Target, a HEAT repeat domain-containing protein from Enterobacter: MEILMEHDVVTRLIELTRKSDNRIAVSAIYALGEGAPTTREVIARLLELTNKADPELAAASASALGRIFRRR

Starting antibody Fv: VH: QVQLQESGPGLVAPSQSLSITCTVSGFSLTFYDVNWVRQPPGKGLEWLGMIFSRGSTYYNSALKSRLSISKDNSKSQVFLKMNSLHTDDTARYYCAREDRMSLDYWGQGTTLTVSS VL: DIVLTQSPASLSASVGETVTITCRASGNVGIVLAWYQQKQGKSPQLLVYSASRLEDGVPSRFSGSGSGTQYSLKINSLQPEDFGSYYCQHATYDTTTFGGGTKLEIK

A model of the two together, with the target as the first chain:
């Protein structure tokens, strides 16, 4: 079993992905990819972000999904 | 090794309540979501609800008014309660661990019969 | 809510044959689709997650495919141990839905 992010940290990072400032949102997306568990809350948010019209958020989210599944 | 084991009353009268305990081992409830699924005899799988690792719960909308899911992380137990039982609630009840939006480990299930 | 419709409801096939079971979704489910096998009297077992990824320990004769609203589970070279029921499943962040199932009988 891997050492994974605490749920309150995951919750905060998911909240930050909703910020209008892309510097904040993208950083939160990458952090989720680095350490978040593969729970539906995380995966569903990242998948939603890949469908955003904003290409910066979509690209970051695709990268985070690739990284989170590679850790498995 | 990941295991889940359901324990319930077996036989219950109509209008009473069901309580089933899912005891897990080999993983922490603080990192994994758990789902409840039932299967009436000879029929398909029906999702009942889930509890997130962080404690939030969601339910099948058709059954929501009768269901309650809770857990005790320190005891590695998840609880399902269902009120106002009908004979239609006769089924095998499963708990299952979720990972990758899929149910990767299932308990053996426990049979509930609702009968006078 | 998304409804998953499986077809056929049942089928029979011989050992060595290739079969395909389908799952149609009432709306776009993307890659969030899983397949389960349930042998008689046993708990379901995960076969495929994320539409096409094979769970560890599942024989390579199983494969999943599809996108959007149309998904398939293919079983190449059927073995006697493959008979049973098969279910597709979708999830959102707050909902999980199963298909109605497909019963596979070996001739």

The site spans the target's helical residues His7, Arg40, Glu41, Ile43, Ala44, Leu47, Ile68 and Phe69, and loop residues including Leu4, Pro37, Thr38, Thr39 and Arg72. In the starting design, both CDR3 loops meet Arg40, while CDR-H2 lies against His7 and Glu41.

None of these binders has been made or tested, so structures and binding effects alike are predictions. Numbering is sequential along each chain; binder residues are marked VH or VL, and unmarked residues are the target's. Each variant is built on the reference, the best design so far, and its mutations carry forward only if it becomes the new reference.

## Variant 1: VH 50 and 54

Introducing VH Met50→Leu and VH Arg54→Leu is predicted to lower binding sharply. VH Leu50 only grazes Arg40, against which the methionine packs, and the hydrogen bond from VH Asn35 to Arg40 disappears. VH Leu54 still meets His7 but gives up the packing and salt bridge with Glu41. Either shortened side chain could be responsible.

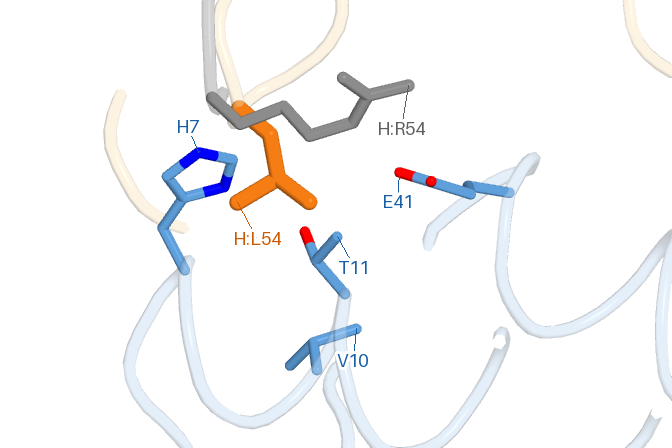
VH Arg54→Leu near His7 and Glu41, with the old side chain gray, the new one orange and target residues blue. Dashes in these pictures mark polar contacts in a single prediction; some don't hold up in repeat predictions, and the text doesn't count them.

## Variant 2: VL 95

The modelled interface after VL Thr95→Leu is plausibly about as stable as before. This CDR-L3 position hydrogen-bonds to Arg40 through its backbone, which leucine does equally well, so the side chain seems to matter little. The reference keeps threonine.

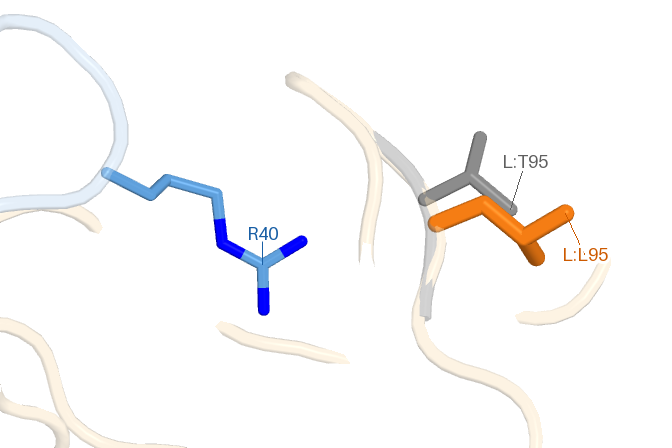
VL Thr95→Leu beside Arg40.

## Variant 3: VH 26 and 98

For the variant with VH Gly26→Leu and VH Glu98→Ile, predicted binding strength shrinks greatly. The complex cannot be placed reliably. Isoleucine cannot replace the salt bridge from VH Glu98 to Arg40, a likely cause, although losing VH Gly26, which has no consistent target contact, might also distort CDR-H1.

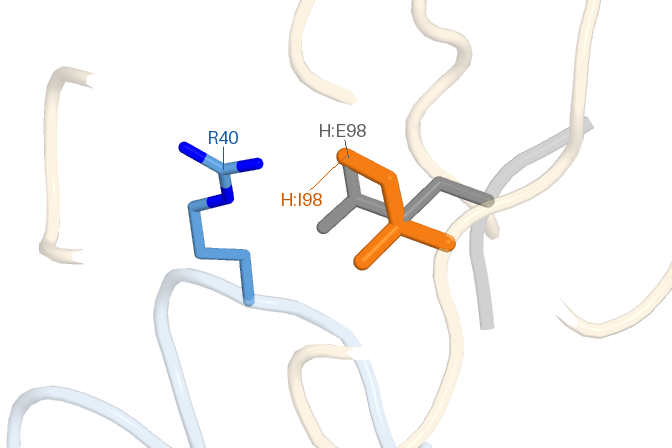
VH Glu98→Ile beside Arg40.

## Variant 4: VH 101

With VH Met101→Trp, predicted binding deteriorates severely versus the reference. The flexible CDR-H3 methionine fits against Arg40, Ile43 and Ala44 on a target helix, whereas tryptophan leaves the binding mode uncertain. Its rigid indole is probably too bulky here.

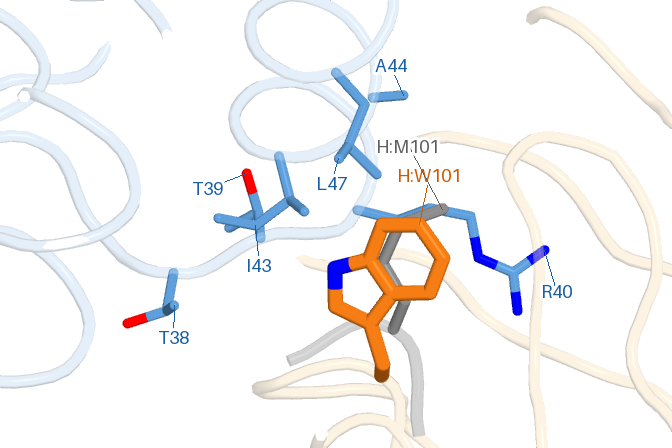
VH Met101→Trp near Arg40, Ile43, Ala44 and Leu47.

## Variant 5: VH 54 and 98

The mutations are VH Arg54→Tyr and VH Glu98→Asp, and the prediction is improved binding. VH Tyr54 lies against His7 and Glu41 without the old salt bridge, while the shorter VH Asp98 keeps its charge pairing with Arg40.

Elsewhere, VH Phe31 reaches Pro37, and VH Arg100 gains packing on Thr38 and a hydrogen bond to the Ile68 backbone. These may outweigh the lost contacts of VH Asn35 with Arg40 and VH Phe52 with Glu41. The pair becomes the reference, with neither mutation credited alone.

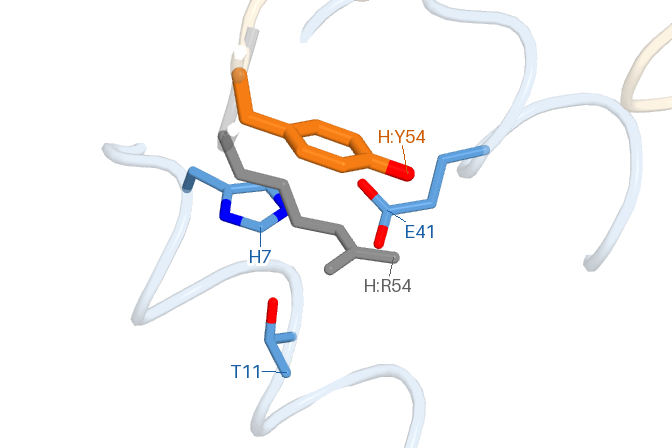
VH Arg54→Tyr near His7, Thr11 and Glu41.

## Variant 6: VH 104 and VL 50

When VH Asp104→Ser and VL Ser50→Thr are modelled, the complex is destabilized. VL Thr50 packs more fully against Phe69, but VH Ser104 forfeits the aspartate's salt bridge to Arg72, and VH Arg100 loses its bond to the Ile68 backbone. The polar losses seem to exceed the packing gain.

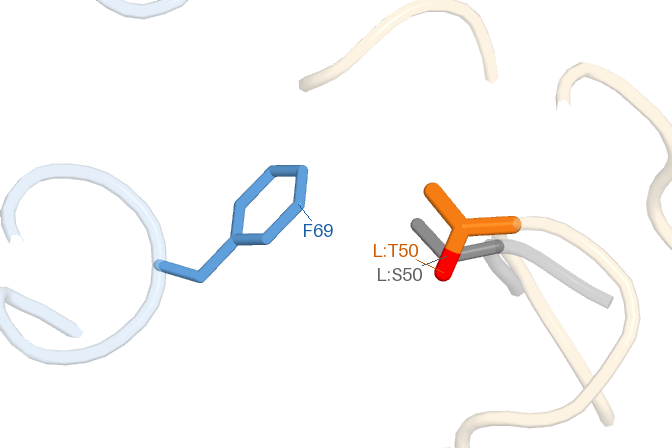
VL Ser50→Thr beside Phe69.

## Variant 7: VH 52 and 99

Introducing VH Phe52→Tyr and VH Asp99→Gly is expected to lower binding substantially. VH Tyr52 adds contact with Glu41, and new hydrogen bonds form to Thr39 and the Met5 backbone. However, VH Gly99 drops the hydrogen bond to Thr38 and the salt bridge to Arg72. VH Arg100 also lets go of Thr38, and VH Tyr54 of Glu41. Glycine may loosen CDR-H3 where it grips the target loop.

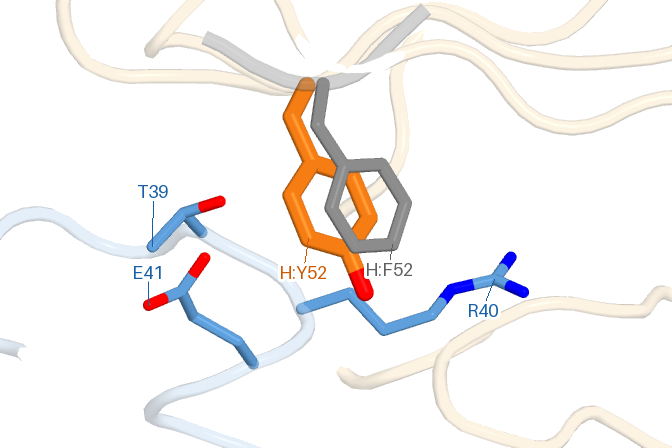
VH Phe52→Tyr near Thr39, Arg40 and Glu41.

## Variant 8: VH 50 and 98

After VH Met50→Tyr and VH Asp98→Glu, the computed interface is plausibly much less stable. VH Tyr50 still contacts Arg40, and VH Glu98 keeps the salt bridge but not the packing. VH Asn35 regains its bond to Arg40, while VH Asp33 loses one to the Arg40 backbone, VH Phe31 leaves Pro37 and VL Tyr93 leaves Ala44. The larger side chains may crowd Arg40 and shift the binder.

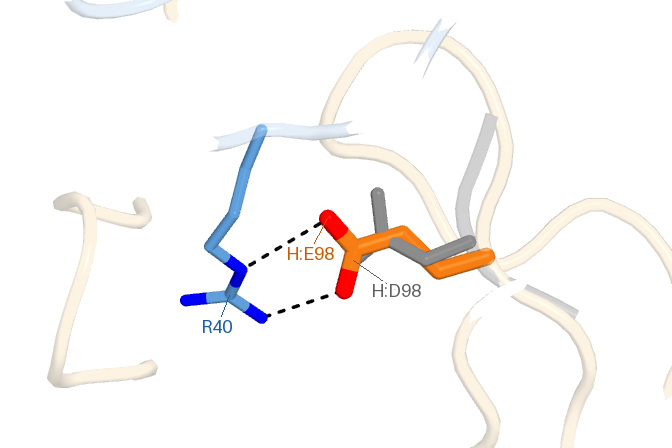
VH Asp98→Glu beside Arg40.

## Variant 9: VL 53 and 96

For the VL Arg53→Val and VL Thr96→Tyr variant, expected binding strength falls steeply. In the reference, VL Arg53 rests on Phe69 and VL Thr96 hydrogen-bonds to Arg40; the variant has no dependable docking geometry. Valine may be too short for the former role, or tyrosine too large for the latter.

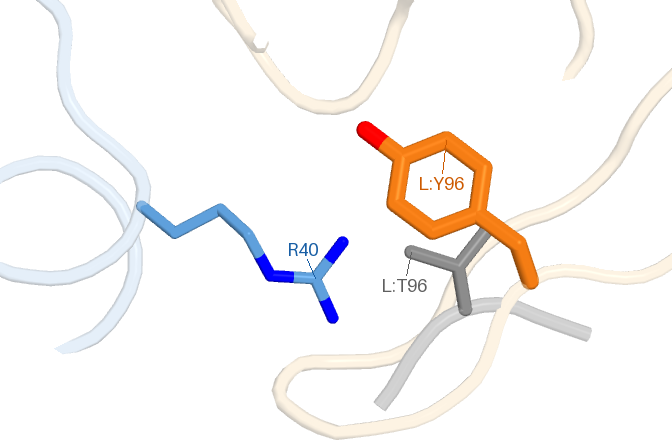
VL Thr96→Tyr beside Arg40.

## Variant 10: VH 54 and VL 32

With VH Tyr54→Trp and VL Val32→Gly, predicted binding deteriorates. VH Trp54 covers His7 and Glu41 as tyrosine does, VL Gly32 loses a faint touch on Leu47, and VL Ile31 gains Phe69. These small changes do not clearly explain the result.

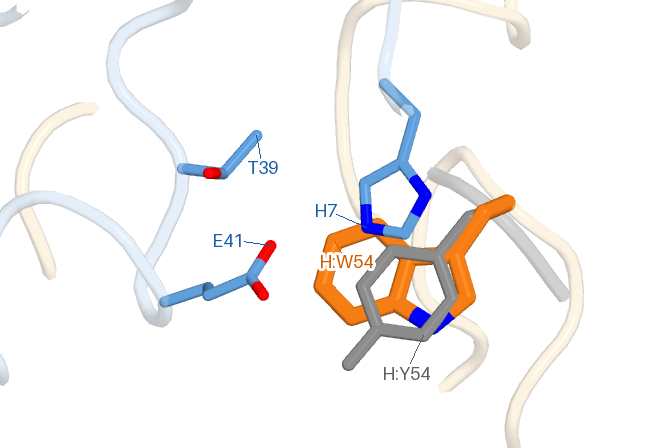
VH Tyr54→Trp near His7, Thr39 and Glu41.

## Variant 11: VH 100 and VL 91

Here the mutations are VH Arg100→Ser and VL Ala91→Arg, and the prediction is greatly weakened binding. No credible bound arrangement emerges. Serine offers little to replace the packing of VH Arg100 on Thr38, Ile68, Phe69 and Arg72. VL Ala91 only skims Arg40, and arginine there would bring bulk and like charge. Either could be to blame.

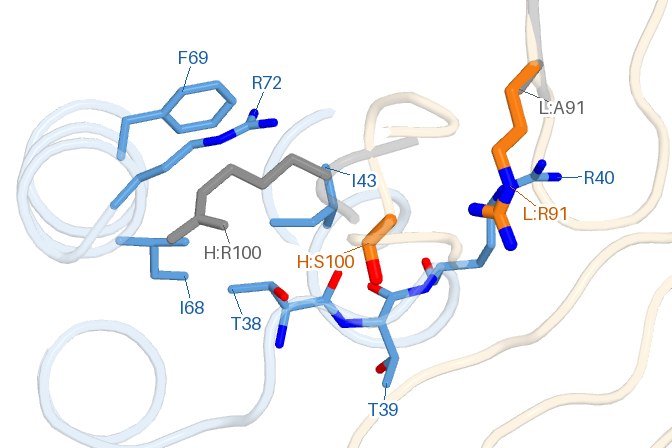
VH Arg100→Ser and VL Ala91→Arg, laid onto the earlier design's pose, near Thr38, Arg40, Phe69 and Arg72.

## Variant 12: VH 32 and 54

Modelling VH Tyr32→Pro with VH Tyr54→Gln destabilizes the complex. VH Gln54 keeps His7 and trades packing on Glu41 for a hydrogen bond, while the light contact at VH 32 moves from Thr38 to Thr39. VH Asp33 stops packing on Thr39, VH Asp98 stops packing on Arg40, and VH Arg100 loses its Ile68 bond. Proline may be reshaping CDR-H1, though its effect is not isolated.

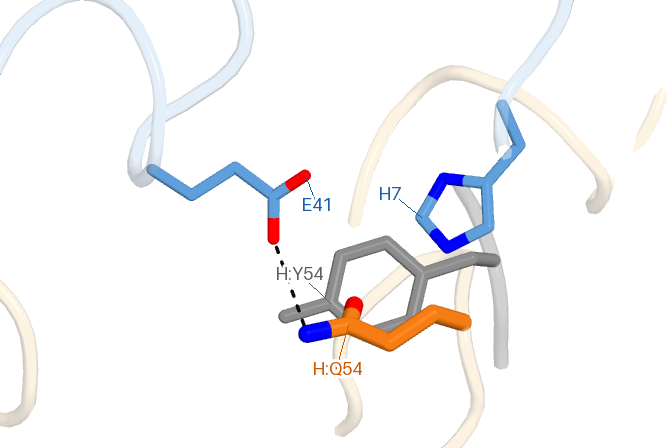
VH Tyr54→Gln near His7 and Glu41.

## Variant 13: VH 33

Introducing VH Asp33→Ser is predicted to lower binding drastically. The aspartate sits against Thr39 and hydrogen-bonds to the Arg40 backbone; with serine, the binder's position is unresolved. A shorter, neutral side chain probably cannot maintain this anchor.

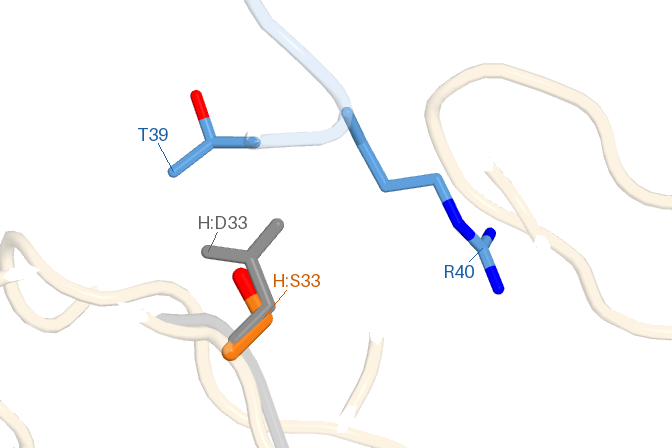
VH Asp33→Ser, laid onto the earlier design's pose, beside Thr39 and Arg40.

## Variant 14: VH 54 and 99

The modelled interface after VH Tyr54→His and VH Asp99→Ser is plausibly more stable. VH His54 contacts His7 but not Glu41, and VH Ser99 preserves the hydrogen bond to Thr38. Arg72 loses its salt bridges to VH 99 and VL Glu55, but also escapes the like charge of VH Arg100. That relief may help, although the contacts leave the gain partly unexplained. This pair becomes the reference.

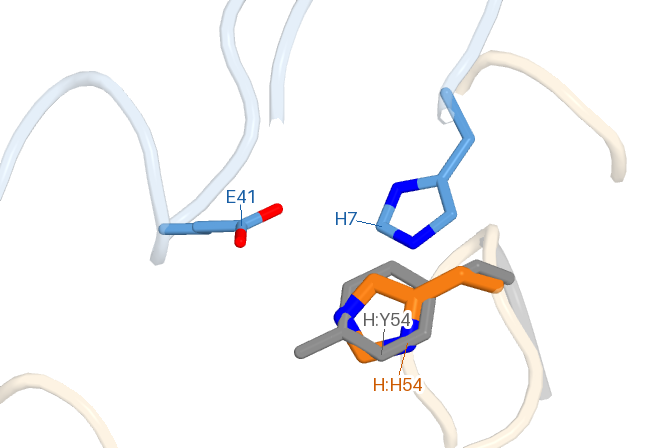
VH Tyr54→His near His7 and Glu41.

## Variant 15: VH 100

For the VH Arg100→Thr variant, predicted binding strength grows. Threonine keeps the backbone-to-backbone bond with Thr38 and the packing on Thr38 and Phe69. It gives up the Ile68 bond but packs against and hydrogen-bonds to Arg72.

VL Glu55 recovers its Arg72 salt bridge, VL Tyr49 shifts from Phe69 to Arg72, and VL Ile31 reaches Phe69. A compact, neutral residue apparently lets Arg72 settle against the binder. This variant is the new reference.

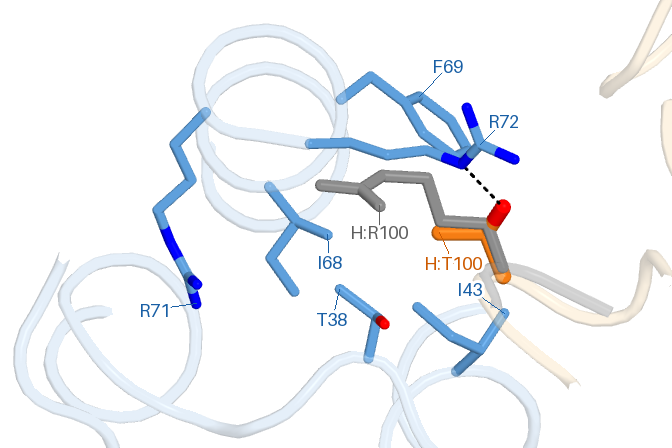
VH Arg100→Thr near Thr38, Ile68, Phe69 and Arg72.

## Variant 16: VH 52 and 54

With VH Phe52→Leu and VH His54→Tyr, predicted binding improves over the reference. VH Leu52 maintains the packing on Arg40, VH Tyr54 spans His7 and Glu41 again, and VH Met101 gains contact with Ala44 and Leu47. The pair may seat the binder closer to this helix, and both mutations are kept.

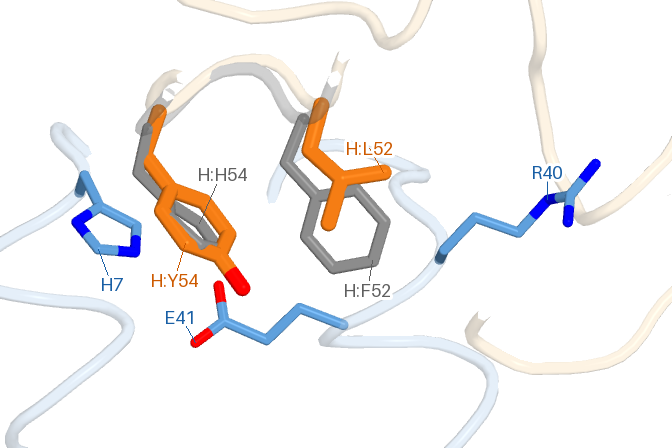
VH His54→Tyr and VH Phe52→Leu near His7, Arg40 and Glu41.

## What the target wants

Variant 16 is the best design overall, with a confidently modelled interface and far better predicted binding than the start. It carries VH Phe52→Leu, Arg54→Tyr, Glu98→Asp, Asp99→Ser and Arg100→Thr, with VL unchanged.

Final design: VH: QVQLQESGPGLVAPSQSLSITCTVSGFSLTFYDVNWVRQPPGKGLEWLGMILSYGSTYYNSALKSRLSISKDNSKSQVFLKMNSLHTDDTARYYCARDSTMSLDYWGQGTTLTVSS VL: DIVLTQSPASLSASVGETVTITCRASGNVGIVLAWYQQKQGKSPQLLVYSASRLEDGVPSRFSGSGSGTQYSLKINSLQPEDFGSYYCQHATYDTTTFGGGTKLEIK

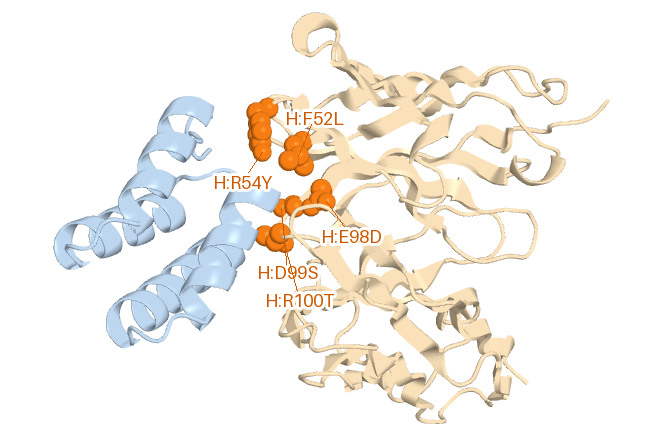
The whole final complex, with the target pale blue, the binder pale orange and side chains that differ from the start as orange spheres.

The predictions favor a close fit around Arg40: a short acid at VH 98, aspartate at VH 33 for the target backbone, methionine at VH 50, leucine at VH 52 and threonine at VL 96. The backbones of VL 92 and VL 95 also bond to Arg40, and VL 95 tolerates leucine. Flexible VH Met101 suits the nonpolar patch of Ile43, Ala44 and Leu47.

At Thr38 and Arg72, they favor small hydroxyl side chains, VH Ser99 and VH Thr100, with VL Glu55 supplying the countercharge and VH Asp104 retained. VL Ile31, VL Ser50 and VL Arg53 cover Phe69. Tyrosine or histidine at VH 54 appears to suit His7, with no need for a salt bridge to Glu41, although that position is never varied alone.

The clearest things to avoid are tryptophan at VH 101, serine at VH 33 and a return to arginine at VH 100. Paired mutations also suggest avoiding extra bulk or positive charge around Arg40, loss of the acid at VH 98, and glycine or proline in the contacting loops.